Reshaping a nanobody against a Spirochaetales phosphoesterase

We start with a 123-residue nanobody that sits on a patch of helices and loops on a Spirochaetales phosphoesterase, touching it with all three CDRs. No experiments lie behind what follows: the structures and the effects on binding are all computed predictions.

The target, possibly a single domain of the enzyme: MKFLVISDIHGSEGCLKTALASFPDFDMLVLCGDYLNHGPRNPLPEGWNPKGVAEILNPLSGKIACVRGNCDAEVDEMVLSFPCLSPYANIFAGGGRIFVHHGHLYERERLLSWLPEKTVIVSGHTHVALLEEDGGRIFFNPGSISLPKCPEGKTCGTIESDCSGIRRVALHSIEGKLLREIRL

The starting nanobody: QVQLVESGGGLVQAGGSLRLSCAASGSIFLIYVAGWYRQAPGKERELVAAIYYFGNTYYADSVKGRFTISRDNAKNTVYLQMNSLKPEDTAVYYCNFDIVERRGGGYYLEDYWGKGTPVTVSS

Predicted starting complex, target first:
Amino acid sequence: MKFLVISDIHGSEGCLKTALASFPDFDMLVLCGDYLNHGPRNPLPEGWNPKGVAEILNPLSGKIACVRGNCDAEVDEMVLSFPCLSPYANIFAGGGRIFVHHGHLYERERLLSWLPEKTVIVSGHTHVALLEEDGGRIFFNPGSISLPKCPEGKTCGTIESDCSGIRRVALHSIEGKLLREIRL
Amino acid sequence: QVQLVESGGGLVQAGGSLRLSCAASGSIFLIYVAGWYRQAPGKERELVAAIYYFGNTYYADSVKGRFTISRDNAKNTVYLQMNSLKPEDTAVYYCNFDIVERRGGGYYLEDYWGKGTPVTVSS
Repeated sequence: MKFLVISDIHGSEGCLKTALASFPDFDMLVLCGDYLNHGPRNPLPEGWNPKGVAEILNPLSGKIACVRGNCDAEVDEMVLSFPCLSPYANIFAGGGRIFVHHGHLYERERLLSWLPEKTVIVSGHTHVALLEEDGGRIFFNPGSISLPKCPEGKTCGTIESDCSGIRRVALHSIEGKLLREIRL
Repeated sequence: QVQLVESGGGLVQAGGSLRLSCAASGSIFLIYVAGWYRQAPGKERELVAAIYYFGNTYYADSVKGRFTISRDNAKNTVYLQMNSLKPEDTAVYYCNFDIVERRGGGYYLEDYWGKGTPVTVSS
């Protein structure tokens, strides 16, 4: 099973189009928050257009698992065709677990106490790409597709599973270049 | 149907001030974001300032500290106070509202544009 992992879109239609064009073949889209709500409309080349983001995401609603970011509110759930205000999500794949949260509600210490070893813990919020193992869990931040705060630039992630569980977690540029990976 | 009416443009000397207004007519459910764009001759339209439904604001770097966006929700009106004006601020200024509208049991973002108001800053 293939998961495309995107976070911190902040209304960037242009960057969302780039990421989806680079990764067209996925079974599920995992969204880690901050979808539409990011200040004013912007005519820059990356194309800030919340209307355009909703028009791209809404047809994909049947494939979306997502959580509330700190910028998401009831108005965002009005215009999106899927629930987007959950504090966390659990995805079970091949006996493995993917735990998704935005990153503004739960500290790493709390997550380590709650979640078993071999859990992939996905977050956003910081706009800083991260892929590391800690206490037998994988901590994965796909970064921001639009507003990166790290040298990797605009990034997204993939997770792959089979009948044995989670097999791969990978960080990519939104243009499709592999940057880092962990194989399980 | 929503219509946007701009006012307050004109001719002003460098260092002067103008206040632009943009009023939305019609029944407004929710203004998601409202803002001002400008277009100088031979240039692309650029976002100048915007105000979000939570009240947070955006300013282009070229206008930070000189321009202030504000809104009056009771009147569905957005203002742009432009101070310390420079000749490079000369452009046609357009207001833009992204409005949440209810149609056919769903909610949609629809954008609306004013006709534009010219601003000329002479040296």

Residues are numbered sequentially along each chain, without an antibody scheme. In CDR1, Phe29 rests on the target's Met78, Val33 on its Trp48, and Leu30 and Tyr32 on its Val75, with Tyr32 also hydrogen bonding to its Asp76. In CDR2, Tyr52, Tyr53 and Phe54 meet the target's Asn37, Val75 and Ala73, respectively. In CDR3, Val100, Tyr107 and Leu109 cover the target's Pro50, Lys51, Met78 and Val79, while Glu110 and Asp111 form salt bridges with that lysine.

Every replacement is in the nanobody. We compare each mutant with the parent sequence, meaning the best design up to that point.

1. Once Tyr32 to Lys and Tyr52 to Gln are adopted, the nanobody is predicted to bind more loosely. Tyr32 lies against the target's Val75 and bonds to Asp76, while Tyr52 rests on the target's Asn37. The mutant has no reliable placement, so we have no new contacts to inspect. Trading flat rings for flexible polar chains plausibly costs packing, but we cannot divide the blame. The parent stays.

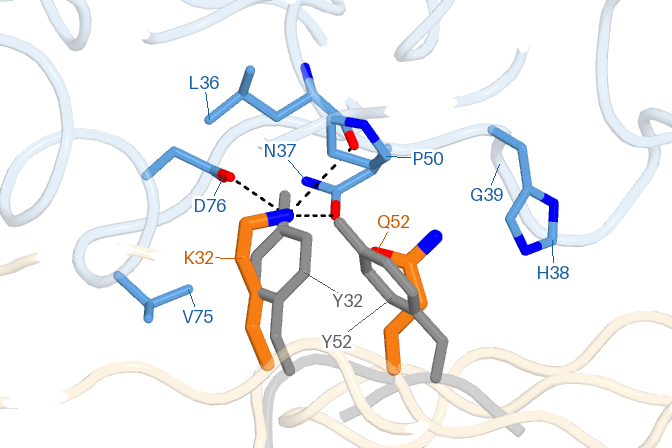
Tyr32 to Lys and Tyr52 to Gln near the target's Asn37, Val75 and Asp76, with old side chains gray, new ones orange and target residues blue. Dashes in these pictures mark polar contacts in a single prediction; some don't hold up in repeat predictions, and the text doesn't count them.

2. With Leu109 to Trp, the modelled interaction is essentially undisturbed. The larger CDR3 side chain keeps leucine's contacts with the target's Pro50, Lys51 and Val79 and also reaches Leu36. The nanobody's Asp98 comes against Lys51, while Glu110 loses its salt bridge. There seems to be room for a big hydrophobic group, with no net reward, and we keep leucine.

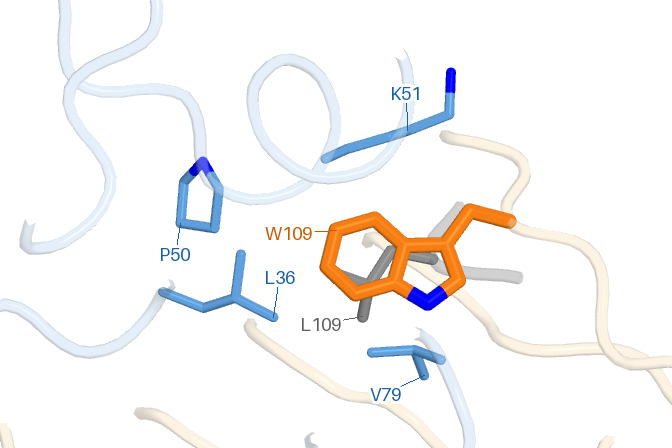
Leu109 to Trp beside the target's Leu36, Pro50, Lys51 and Val79.

3. Next come Tyr58 to His and Asp111 to Gly, and predicted binding improves. In CDR2, the tyrosine has no steady partner, whereas histidine settles against the target's Leu44. In CDR3, glycine only grazes the target's Lys51, and the salt bridges from both Asp111 and Glu110 disappear. Exposed salt bridges often contribute little, because water competes for the charges, so these may be dispensable. We cannot say which replacement brings the gain, and both enter the parent sequence.

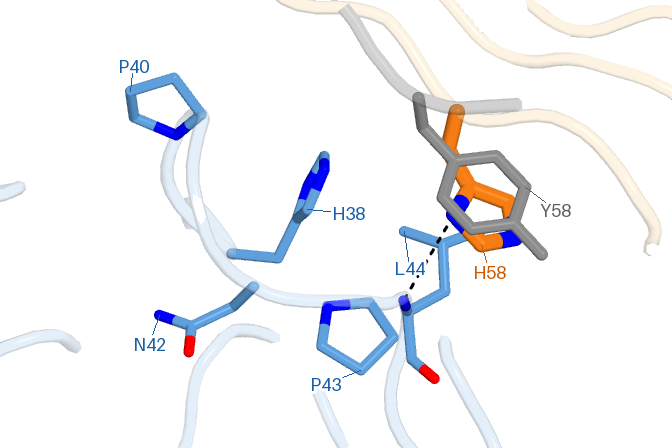
Tyr58 to His near the target's His38, Pro40 and Leu44.

4. The verdict for Leu30 to Tyr with Tyr32 to Leu: a predicted setback. Tyr30 retains the contact with the target's Val75, bonds to its backbone and reaches Met78. But where Tyr32 packs on the target's Leu36 and Val75 and bonds to Asp76, leucine merely brushes the surface. The nanobody's Tyr52 picks up the Asp76 bond and packs on Leu36, giving up its contact with His38 and its hydrogen bonds to Trp48 and the Leu36 backbone. Those losses probably outweigh the gains, and neither replacement is kept.

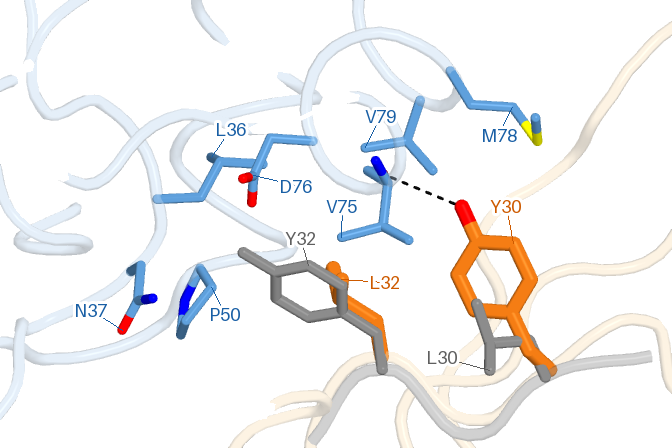
Leu30 to Tyr and Tyr32 to Leu around the target's Leu36, Val75, Asp76 and Met78.

5. Once Gly106 to Arg and Glu110 to Leu are in place, the nanobody is expected to bind more tightly. The contacts do not explain this. Neither glycine nor arginine at 106 touches the target steadily, and both glutamate and leucine at 110 only skim the target's Lys51. An effect on the shape or charge of CDR3 is conceivable. We carry both replacements forward.

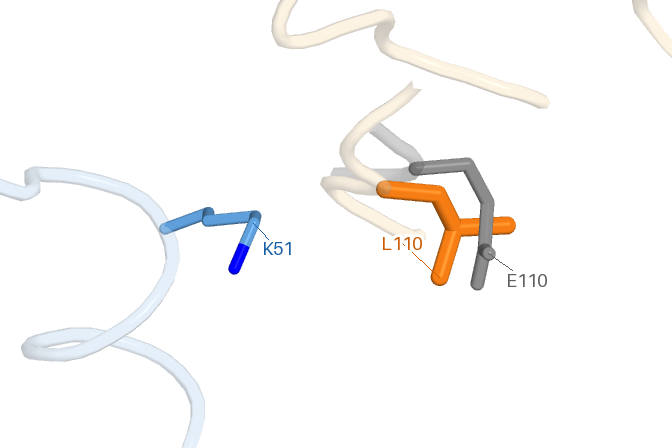
Glu110 to Leu near the target's Lys51.

6. Owing to Tyr32 to Asn with Asn56 to Gln, the predicted interaction is severely undermined. In the parent, Tyr32 spans the target's Leu36, Val75 and Asp76, and Asn56 in CDR2 rests on the target's Pro40. The mutant finds no dependable pose. Asparagine can hydrogen bond, but it probably lacks tyrosine's reach and packing surface, though the longer chain at 56 may also contribute. We stay with the parent.

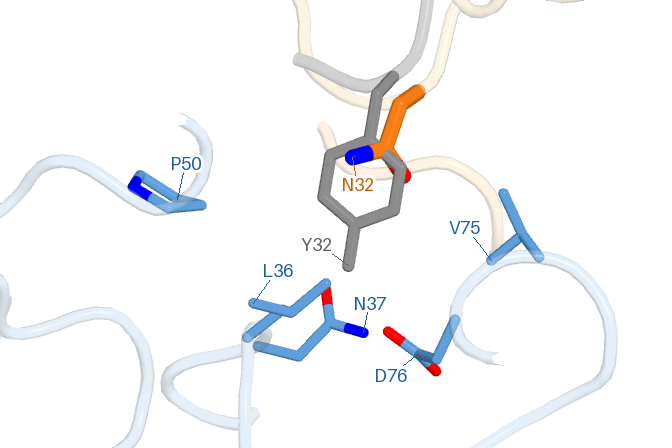
Tyr32 to Asn near the target's Leu36, Val75 and Asp76.

7. We turn to Tyr107 to Phe and Leu109 to Asp, and computed binding worsens sharply. Tyr107 normally lies on the target's Met78, and Leu109 on its Lys51 and Val79, but the mutant cannot be placed with confidence. Phenylalanine removes only a hydroxyl, whereas aspartate brings a charge to a hydrophobic contact, making it the likelier culprit. Both are set aside.

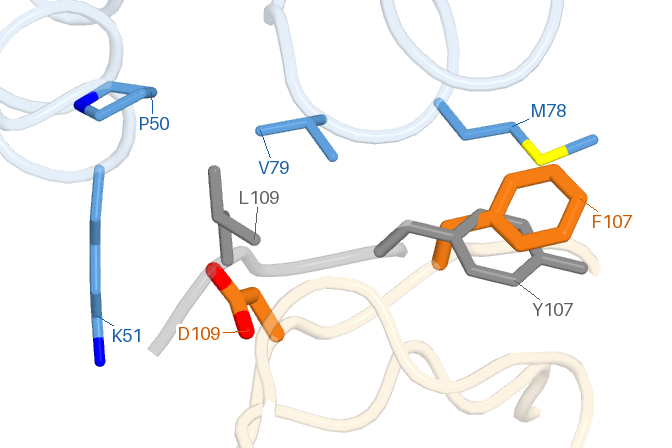
Tyr107 to Phe and Leu109 to Asp beside the target's Lys51, Met78 and Val79.

8. In sum, Phe54 to Tyr with Leu110 to Val is a neutral change in the prediction. Phe54 rests on the target's Asn37 in this parent, while tyrosine lies against Ala73 and Val75 and bonds to the Val75 backbone. Valine at 110 grazes the target's Lys51 just as leucine does. The nanobody's Tyr32, Leu47 and Tyr52 also gain packing, yet the extra contacts bring no clear benefit. The parent stands.

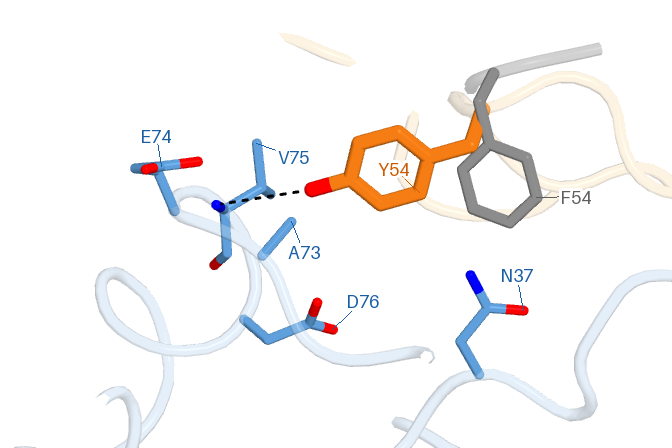
Phe54 to Tyr among the target's Asn37, Ala73 and Val75.

9. Once Val33 to Pro is adopted, the nanobody is predicted to bind far more loosely. Valine packs against the target's Trp48, and with proline no trustworthy pose emerges. Proline restricts the backbone and lacks an amide hydrogen, so it may distort the end of CDR1, right beside Tyr32, as well as disturbing the tryptophan contact. Valine stays.

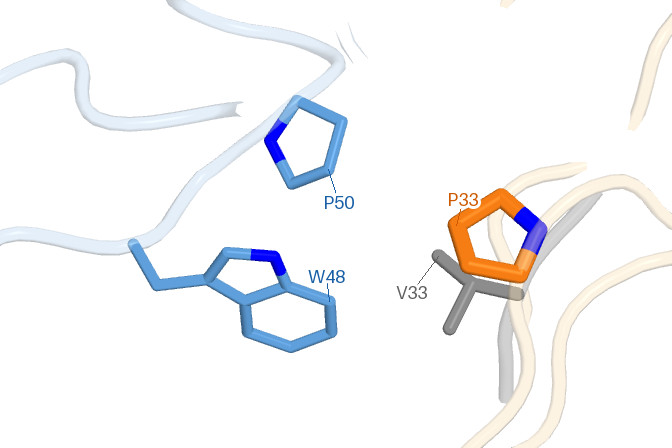
Val33 to Pro beside the target's Trp48 and Pro50.

10. With Tyr107 to Val and Leu109 to Phe, the modelled interaction is badly weakened. The parent's residues cover the target's Met78, Lys51 and Val79, while the mutant's position is uncertain. Since tryptophan is tolerated at 109 in the starting design, bulk there is an unconvincing explanation by itself. Losing the ring over Met78 may matter more, but the two effects are not separated. We keep neither.

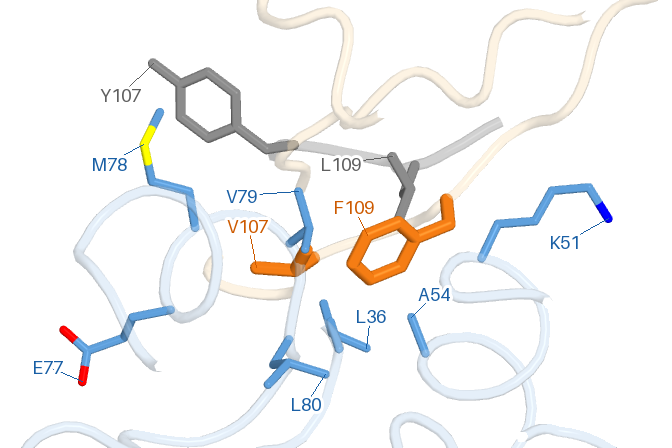
Tyr107 to Val and Leu109 to Phe, laid onto the parent's pose, near the target's Lys51, Met78 and Val79.

11. Now consider Tyr32 to Arg, with which predicted binding falls steeply. We might expect arginine to pair with the target's Asp76, but no credible pose results. Tyrosine offers that aspartate a hydrogen bond while laying a ring against Leu36 and Val75. This lone replacement suggests that the site needs that combination, which lysine, leucine and asparagine also lack. Tyrosine remains.

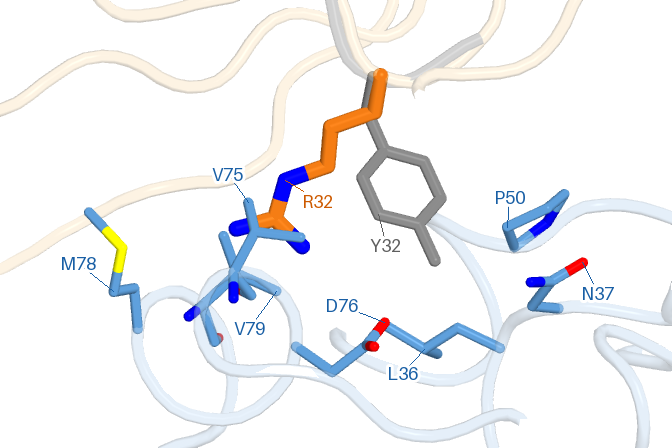
Tyr32 to Arg, laid onto the parent's pose, near the target's Leu36, Val75 and Asp76.

12. The result for Leu30 to Met with Leu109 to Val: a computed setback. Methionine still touches the target's Val75, and valine still touches its Lys51 and Val79. Elsewhere, the nanobody's Val100 loses Val79 while Tyr32 gains it, and Phe54 moves from the target's Asn37 to Val75 as Asn56 bonds to Asn37. The shorter valine may fill its site less well, though the contacts give no clear cause. The parent is unchanged.

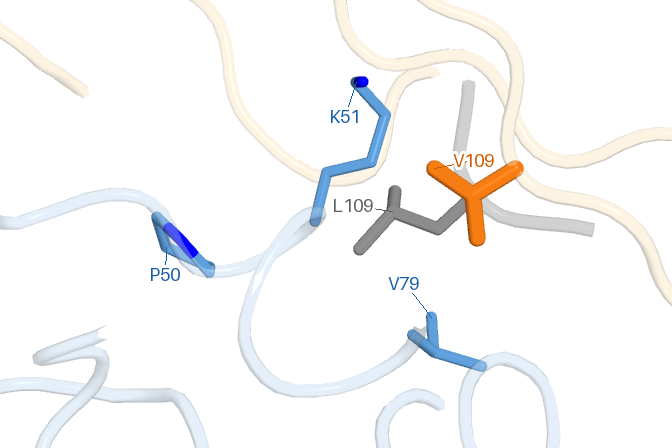
Leu109 to Val beside the target's Pro50, Lys51 and Val79.

13. Once Leu109 to Asp is made on its own, the nanobody is expected to bind much more weakly. Leucine's packing on the target's Lys51 and Val79 gives way to no reliable pose, so this replacement is enough to account for mutant 7. The nearby lysine might seem to invite an acid, but leucine probably uses its hydrocarbon stem, and burying a carboxylate against valine is costly. We retain leucine.

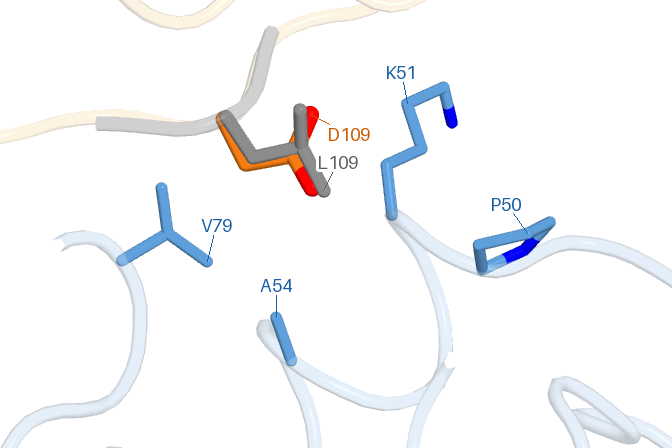
Leu109 to Asp, laid onto the parent's pose, near the target's Pro50, Lys51 and Val79.

14. Owing to Gly111 to Ser, the predicted interaction is undermined. Serine packs against the target's Lys51, which glycine hardly reaches, but the nanobody's Asp98 loses its contact with that lysine. Asn56 gains a hydrogen bond to the target's Asn37, evidently without compensating. Even a small side chain may crowd this spot, or CDR3 may need glycine's flexibility. Glycine stays.

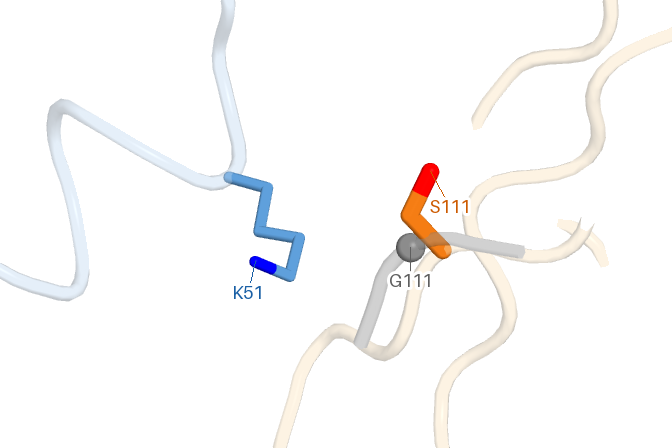
Gly111 to Ser beside the target's Lys51.

15. Here the replacement is Phe54 to Asp, and modelled binding improves. Phenylalanine simply leans on the target's Asn37, whereas aspartate hydrogen bonds to it. The nanobody's Asn56 also gains a bond to the target's His38. A carboxylate is a natural partner for an asparagine amide, so this polar loop seems better served by a short acceptor than by either ring. Asp54 joins the parent sequence.

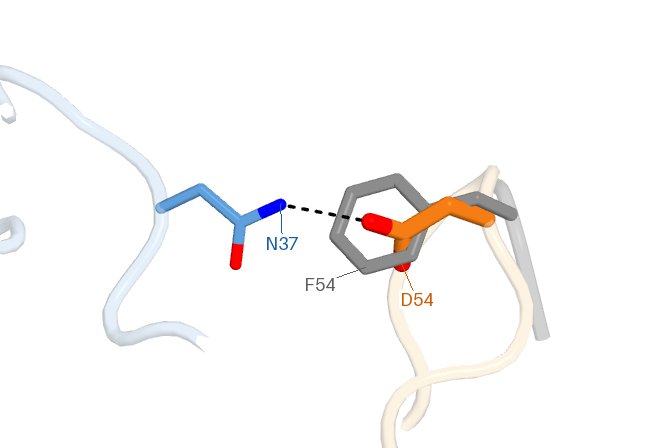
Phe54 to Asp beside the target's Asn37.

16. In sum, Leu30 to Met with Thr57 to Trp is predicted to be neutral. Methionine packs on the target's Val75 as leucine does, and tryptophan in CDR2 makes no more than threonine's glancing contact with the target's His38. The nanobody's Asp98 gains a salt bridge to Lys51, with no evident payoff. The apparent tolerance for methionine points toward Val109 as the trouble in mutant 12, without proving it. We keep the parent.

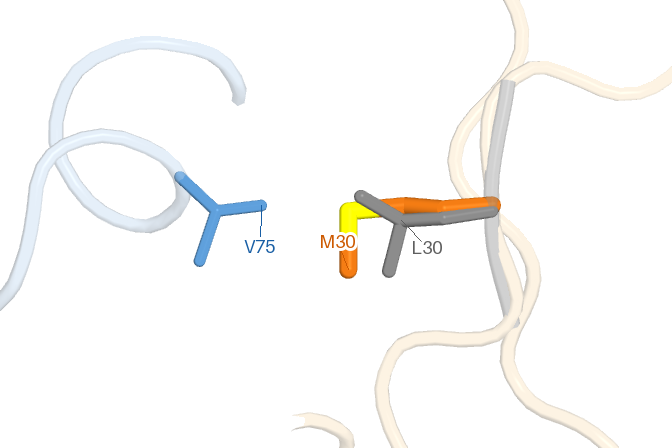
Leu30 to Met beside the target's Val75.

17. Once Tyr52 to Arg is adopted, the nanobody is predicted to bind more loosely. Tyrosine packs on the target's Asn37, His38 and Trp48, and hydrogen bonds to Trp48 and the backbones of Leu36 and His38. Arginine still lies against Asn37 and His38 and bonds to Asn37, but loses the rest. The nanobody's Asn56 also loses its bonds to His38 and the Gly39 backbone, although Tyr32 gains the target's Pro50. The rigid ring appears to organize this whole network, so tyrosine stays.

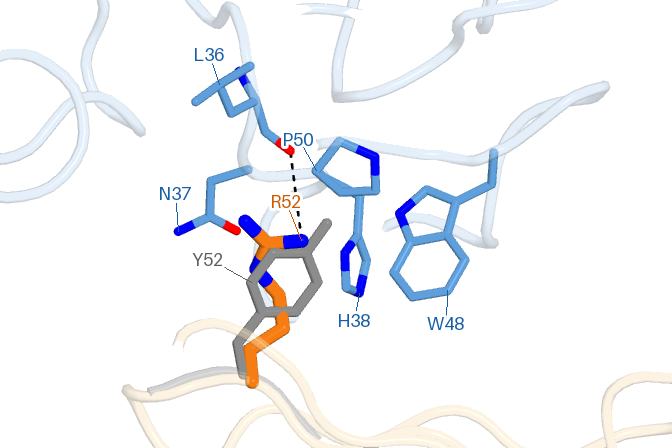
Tyr52 to Arg among the target's Leu36, Asn37, His38 and Trp48.

The best design overall is mutant 15, which carries Phe54 to Asp, Tyr58 to His, Gly106 to Arg, Glu110 to Leu and Asp111 to Gly. It has a confidently modelled interface and is predicted to bind far better than the starting nanobody.

Its sequence: QVQLVESGGGLVQAGGSLRLSCAASGSIFLIYVAGWYRQAPGKERELVAAIYYDGNTHYADSVKGRFTISRDNAKNTVYLQMNSLKPEDTAVYYCNFDIVERRGGRYYLLGYWGKGTPVTVSS

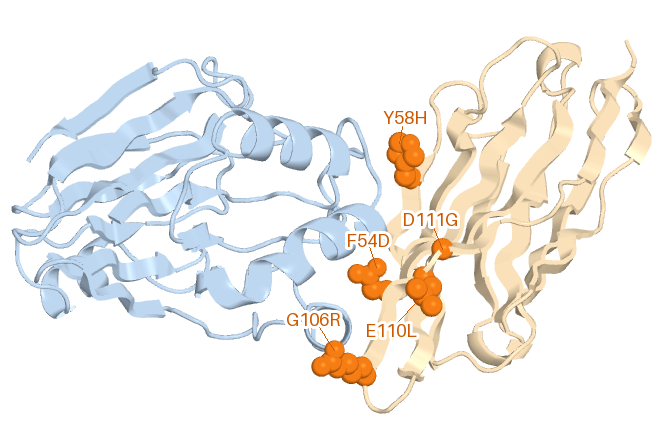
The final complex, with the target pale blue, the nanobody pale orange and the side chains that differ from the start as orange spheres.

So what does this target want? On its helical surface, the predictions favor hydrophobic cover: Phe29 and Tyr107 on the target's Met78, Leu30 and Tyr53 on Val75, and Val100 and a sizeable nonpolar residue at 109 on Val79. They favor tyrosine at 32, joining ring packing to a hydrogen bond with the target's Asp76, and valine at 33 against its Trp48.

Along the target's loop from Leu36 to Leu44, they favor well-placed hydrogen bonds from Tyr52, Asp54 and Asn56, with His58 resting on Leu44. Near the target's Lys51, they favor glycine over serine at 111, and salt bridges appear optional. The predictions argue against arginine in place of Tyr32 or Tyr52, proline at 33 and aspartate at 109, and against assuming that an added contact or a nearby opposite charge will improve predicted binding.